# Side-chain chemistry of a minibinder against a cyanobacterial helix-turn-helix protein

The site to be covered mixes leucines and aromatic rings with charged and amide side chains. A binder must shield the nonpolar surface from water without leaving nearby polar groups short of partners. The target is a helix-turn-helix transcriptional regulator from an unclassified Leptolyngbya, possibly a single domain of it, and the binder is a helical protein of 92 residues.

Target sequence: MPYYPSKRHWDLFDLYQEICAPVAPQTFLARWEVSYTELARLTETSRSTVGHWFATQGRSHRQPSILVCRRLAEVDLLWRYGDRLPPQLIAQWKSQQRWS

Starting binder: SLEAAKKEAKELQYLFGLHANYLERQIAKLPGSEEFQAKAAEVSRRVDEAFEELKRAIEENKGVEEIRRRLNEFIDDVSELSAVVAAEEAKQ

The predicted pose of the binder on its target:
């Protein structure tokens, strides 16, 4: 049976849209020192794909999707508050494997 | 600044609000005693109230100290709910 969202579920969606506005990979890397391999883990892409985001020449350059950029905003949020979050909440998010 | 305090409060309200929703789902899965159900319901009600009071303080630009106080009250209530659920889970 489907679960009907509560008012708080909708309020959390509105908060999410505001606080996790898409973040470009270049902006993310200005705060966080991660390798291209690690960035690929965070975004569920390949290292090759990440390389194309930073390519400076010709047709090899590619823009990351808006979904990738929102994922980076989510990671940035979690990492800025990681030591203030309850362990149970952190455990839920570590189930994504890319965080641990 | 007020804008920085509001930003931080919204971010933490989101993260702890997600956790509160998770805890409510766990409560629904725990048959528990009448005592557990009554305590969980009481703390859940306080979590709802603190969430709304924090939202209102932010929307009304109540000031850094009030927003931080409301934020801390909300986080404390979610932490209490987490403890209630953890204690019941340990009994299962």
């Amino acid at each position: 049976m489907p679960y009907y969202p509560s008012k708080r579920h909708w309020d959390l969606f509105d908060l999410y849209q505001e606080i996790c506005a898409p973040v470009a990979p270049q902006t993310f890397l200005a705060r966080w020192e991660v390798s291209y391999t690690e960035l690929a883990r965070l975004t569920e892409t390949s290292r090759s794909t990440v390389g194309h985001w930073f390519a400076t020449q010709g047709r090899s350059h590619r823009q990351p999707s808006i979904l990738v950029c929102r994922r980076l905003a989510e990671v940035d949020l979690l990492w800025r508050y990681g030591d203030r979050l309850p362990p149970q909440l952190i455990a839920q998010w570590k189930s994504q494997q890319r965080w641990s | 600044s007020l804008e920085a305090a509001k930003k931080e409060a919204k971010e933490l309200q989101y993260l702890f609000g997600l956790h509160a929703n998770y805890l409510e789902r766990q409560i629904a899965k725990l048959p528990g005693s009448e005592e557990f159900q009554a305590k969980a319901a009481e703390v859940s009600r306080r979590v709802d109230e603190a969430f709304e009071e924090l939202k209102r303080a932010i929307e009304e630009n109540k000031g850094v100290e009030e927003i931080r106080r409301r934020l801390n009250e909300f986080i404390d209530d979610v932490s209490e709910l987490s403890a209630v659920v953890a204690a019941e889970e340990a009994k299962q």

All structures and binding outcomes here are predictions, with no measurements behind them. Each mutant is built on and compared with the reference, the best design up to that point. Changes always refer to the binder.

## The middle of the first helix

L15Q makes the binder far less likely to bind, by the model. Binder Leu15 lies against target Leu77, Tyr81 and Leu85, whereas glutamine only grazes that area. The salt bridge from binder Glu8 to target Arg84 also disappears. A polar amide probably fits poorly among these nonpolar groups.

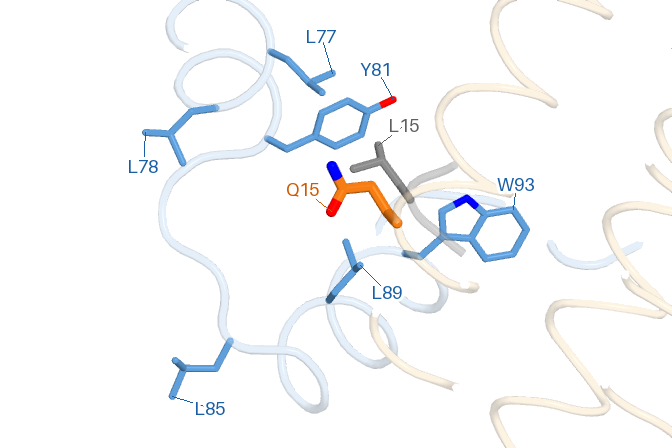
L15Q beside target Leu77, Tyr81, Leu85 and Leu89, with the old side chain in gray, the new one in orange and target residues in blue. These views use one predicted model apiece and draw its polar contacts as dashes; the description keeps to bonds found in a majority of the models.

The mutant combining F16I, A20L and N21L is disfavored by the calculation. Binder Ile16 loses the hold that phenylalanine has on target Leu85 and Pro86. Binder Leu20 and Leu21 both reach target Arg8, but Leu21 cannot make asparagine's hydrogen bonds to target Arg8 and His9. The individual costs cannot be separated.

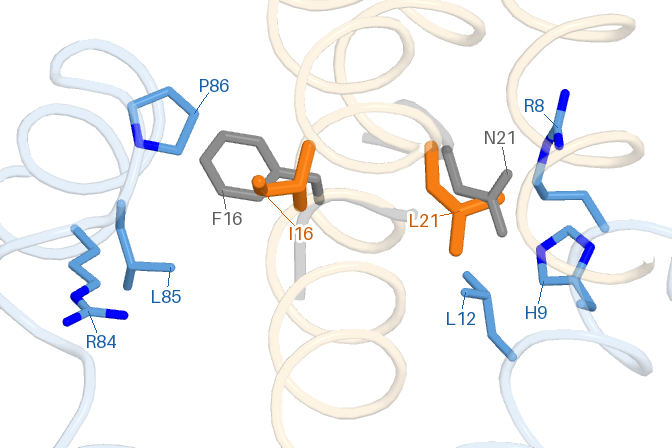
N21L and F16I with target Arg8, His9, Leu12, Leu85 and Pro86.

With Y14L, the model rates binding less likely. Leucine keeps tyrosine's contacts with target Leu12, Leu15, Tyr16 and Ile19 but falls short of target Leu77. A broad ring may fill this nonpolar patch better than a smaller, branched side chain.

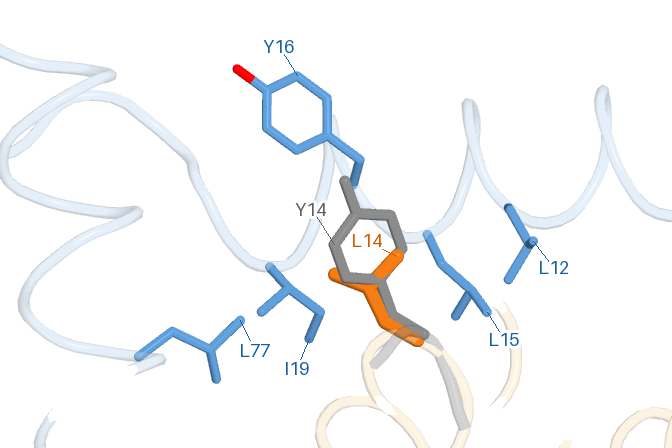
Y14L among target Leu12, Leu15, Tyr16, Ile19 and Leu77.

F16Y is favored by the calculation and becomes the reference. The binder's ring stays on target Leu85 and exchanges target Pro86 for Leu89. No hydrogen bond appears for the added hydroxyl, so the contacts give no clear reason for the gain.

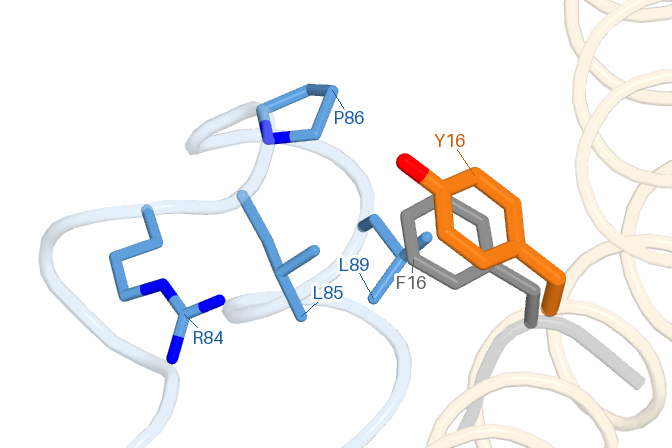
F16Y near target Arg84, Leu85, Pro86 and Leu89.

Y16W, at the same position, is less likely to bind, by the model. Tryptophan rests on target Pro86, away from Leu85 and Leu89. Its larger ring may be harder to seat beside this target loop, and tyrosine is retained.

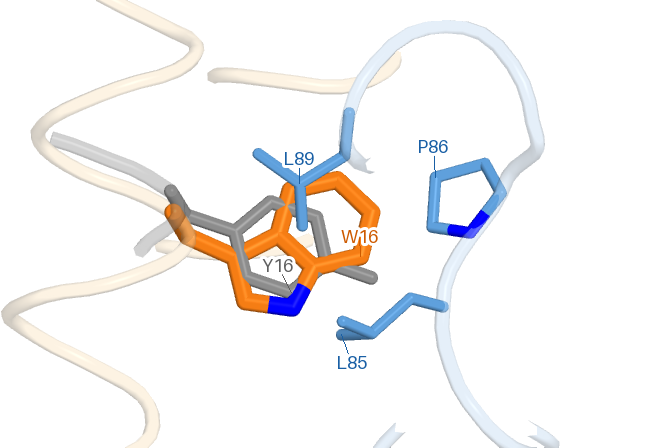
Y16W with target Leu85, Pro86 and Leu89.

## Charges on the second helix

The calculation disfavors K55V. Binder Lys55 lies along target Asp11 and forms a salt bridge with it, while valine makes no lasting contact. That pairing apparently outweighs any repulsion between the binder's lysine and nearby target Lys7.

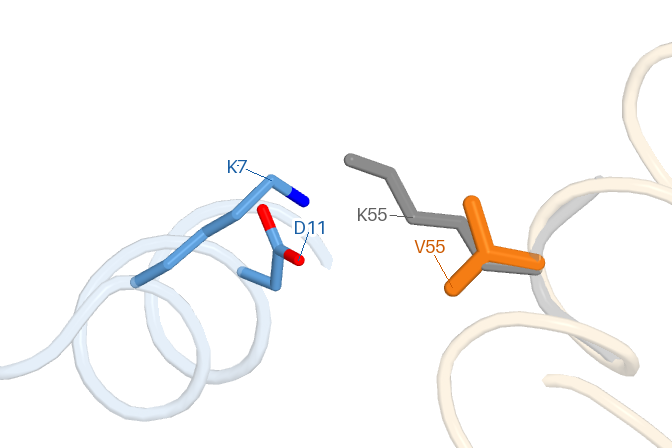
K55V opposite target Lys7 and Asp11.

D48Q leaves the predicted likelihood of binding about the same, and the reference keeps aspartate. The salt bridge from binder Asp48 to target Arg8 becomes a hydrogen bond from glutamine, suggesting that a neutral polar partner suffices here.

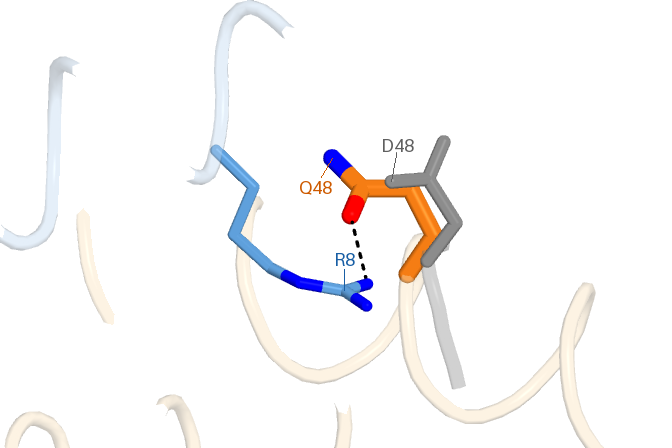
D48Q facing target Arg8.

## The first helix along the target's C-terminal region

H19F is more likely to bind, by the model, and is carried forward. Histidine and phenylalanine both lie against target Gln88 and Leu89. With the partners unchanged, the gain may reflect how much more readily a nonpolar ring leaves water to cover a leucine.

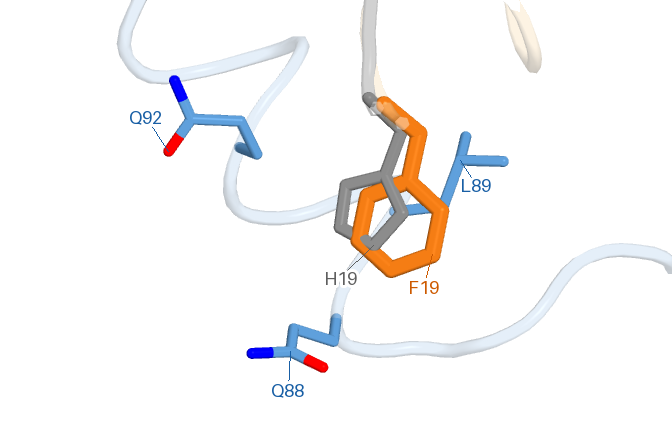
H19F beside target Gln88, Leu89 and Gln92.

Together, Y14F, L18F and R70K are favored by the calculation, and all three enter the reference. Binder Phe14 keeps most of tyrosine's partners, including target Trp93, though it loses target Leu77. Binder position 18 gives up target Leu12, stays on Trp93 and extends its new ring to Gln92 and Gln96. Position 70, on the binder's third helix, has no persistent target contact in either form. Wider aromatic coverage is a plausible explanation, but no change is tested alone.

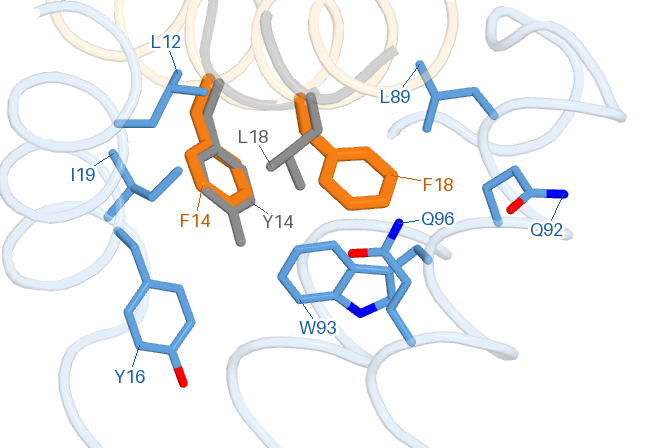
Y14F and L18F with target Leu12, Tyr16, Ile19, Gln92, Trp93 and Gln96.

## Polar and small residues of the first helix

The mutant with E11M, G17P and E24Q is strongly disfavored, and the calculation cannot place it on the target with confidence. In the reference, binder Glu11 forms a salt bridge with target Arg80 and a hydrogen bond with target Tyr81, while binder Glu24 pairs with target Arg8. Both charges are removed, and proline may also disrupt the helix at position 17. Any of these could contribute.

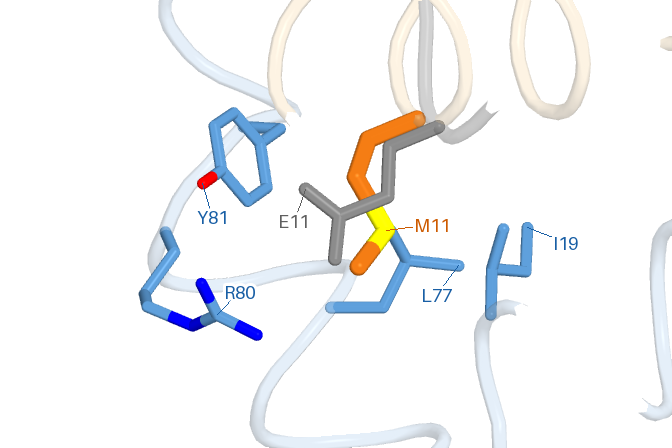
E11M with target Ile19, Leu77, Arg80 and Tyr81.

A20I lowers the modelled likelihood of binding. Isoleucine presses against target Arg8, which alanine only brushes, so the added contact does not account for the result. A β-branched residue may suit the binder's helix less well than alanine.

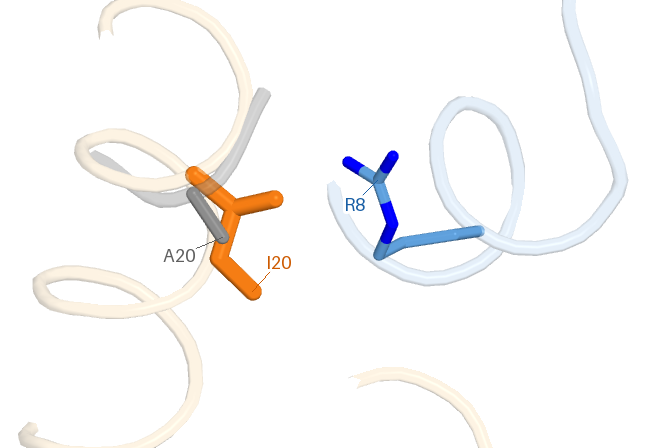
A20I next to target Arg8.

E8L is much less likely to bind, by the model. Leucine still touches target Tyr81 but cannot replace glutamate's salt bridge with target Arg84. Farther along, binder Phe14, Leu15 and Phe18 each lose contact with part of the target, suggesting that the charge pair helps position the helix.

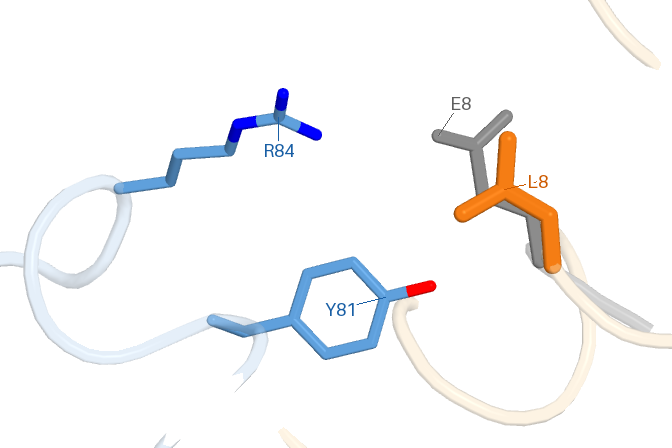
E8L beside target Tyr81 and Arg84.

The calculation heavily disfavors E11K. Lysine lies against target Ile19, Leu77 and Tyr81, as glutamate does, but loses the hydrogen bond to Tyr81 and brings a positive charge up to target Arg80. Replacing attraction with repulsion probably explains much of the penalty.

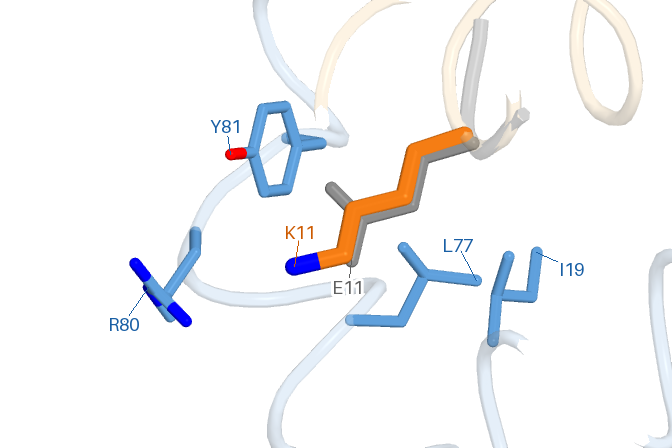
E11K among target Ile19, Leu77, Arg80 and Tyr81.

## The aromatic residues and their neighbors

By the model, Y22F is less likely to bind. The binder's ring remains against target Gln88 and Gln92, but the hydrogen bond to Gln88 is gone. The hydroxyl therefore appears useful on this amide-rich surface.

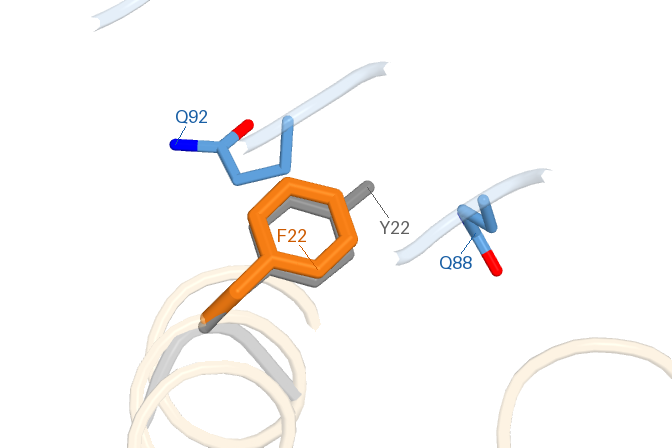
Y22F against target Gln88 and Gln92.

Combining L12I, Y22N and F51L makes predicted binding far less likely. Binder Ile12 preserves the contact with target Tyr81. Binder Asn22 leaves target Gln88 and Gln92 for Trp93, and binder Leu51 loses phenylalanine's contacts with target Arg8, Asp11 and Leu12. Removing rings from both helices may be the cause, though their shares are unknown.

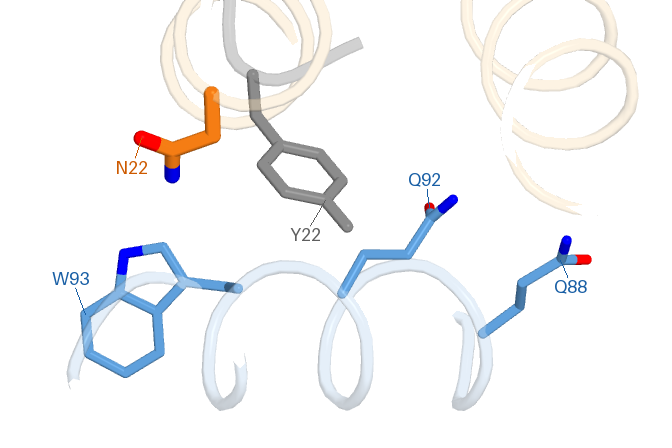
Y22N with target Gln88, Gln92 and Trp93.

K10R, F14W and N21H together are strongly disfavored by the calculation. Binder Arg10 maintains lysine's salt bridge with target Glu18. Binder Trp14 trades target Trp93 for Leu77 and hydrogen-bonds to the backbone of target Leu12, while the hydrogen bond from binder position 21 moves from target Arg8 to His9. Binder Tyr22 also leaves target Gln88. The bulkier residues may shift the helix, but the contacts do not single out a cause.

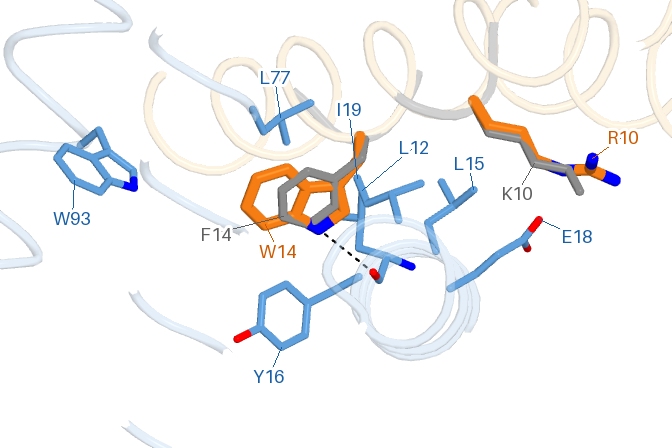
F14W and K10R with target Leu12, Leu15, Tyr16, Glu18, Ile19, Leu77 and Trp93.

The model finds the mutant with F14L, F19N and E52K much less likely to bind. Binder Leu14 loses target Trp93, and binder Asn19 keeps target Pro86 but not Gln88 or Leu89. Binder Lys52 forfeits glutamate's salt bridge with target Lys7. The unchanged binder Phe18 also comes away from target Gln92, Trp93 and Gln96, consistent with neighboring rings supporting one another.

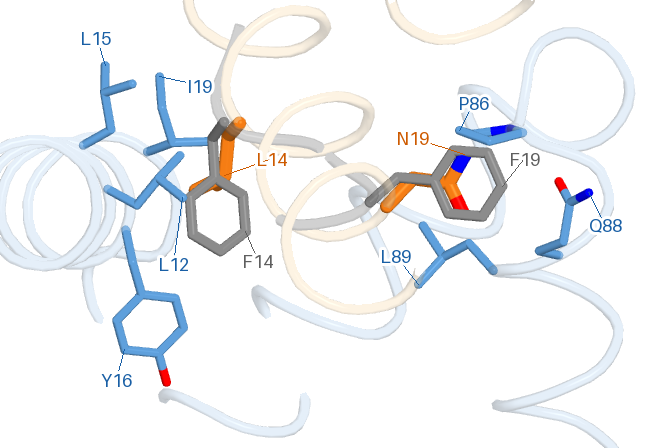
F14L and F19N with target Leu12, Leu15, Tyr16, Ile19, Pro86, Gln88 and Leu89.

The combination of G17L, V47A and F51K is also disfavored by a wide margin in the calculation. Binder Leu17 now touches target Arg8, Asp11 and Leu12, the surface that binder Phe51 covers in the reference. Binder Lys51 pairs with target Asp11 but sits near target Lys7, and binder Ala47 loses valine's faint contact with target Arg8. The new contacts seem not to make up for the missing ring, although the changes are not separated.

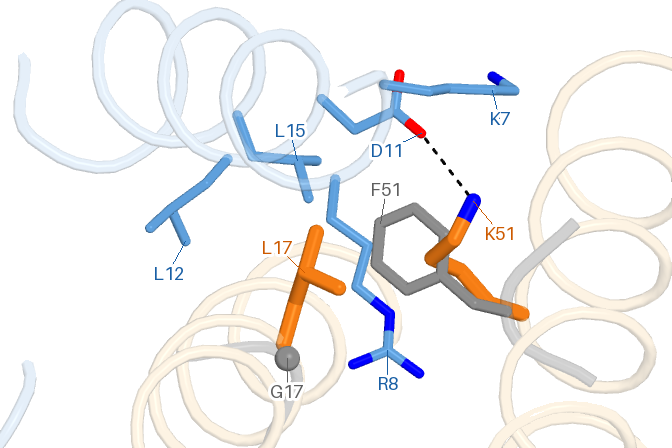
F51K and G17L with target Lys7, Arg8, Asp11, Leu12 and Leu15.

## The complete interface

The best design carries Y14F, F16Y, L18F, H19F and R70K. By the model, it is far more likely to bind than the starting design, and its interface is predicted with confidence.

Final binder: SLEAAKKEAKELQFLYGFFANYLERQIAKLPGSEEFQAKAAEVSRRVDEAFEELKRAIEENKGVEEIRRKLNEFIDDVSELSAVVAAEEAKQ

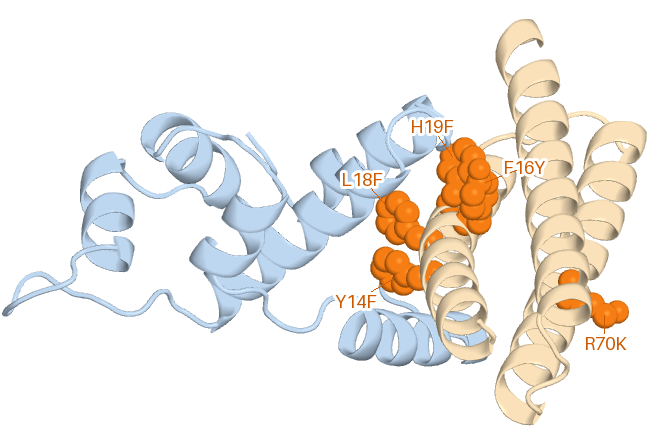
The final complex, with the target in pale blue, the binder in pale orange and side chains that differ from the start as orange spheres.

The predictions favor a nonpolar, largely aromatic face on the binder's first helix. Binder Leu15 meets target Leu77, Leu85 and Leu89, and binder Phe19 covers target Pro86, Gln88 and Leu89. A ring is preferred at binder position 14, over target Leu12, Leu15, Tyr16 and Ile19. Tyrosine is preferred at binder position 22, where it hydrogen-bonds to target Gln88, and at position 16, although its contacts there vary between models. Support for phenylalanine specifically at binder positions 14, 18 and 51 comes only from combined changes.

Around this face, the predictions favor complementary charges: binder Glu8 for target Arg84, binder Glu11 for target Arg80, and binder Lys55 for target Asp11. Binder position 48 accepts either aspartate or glutamine opposite target Arg8. They argue against removing or reversing the charges at binder positions 8, 11 and 55, placing a polar amide at 15, or adding bulk through tryptophan at 16 or isoleucine at 20.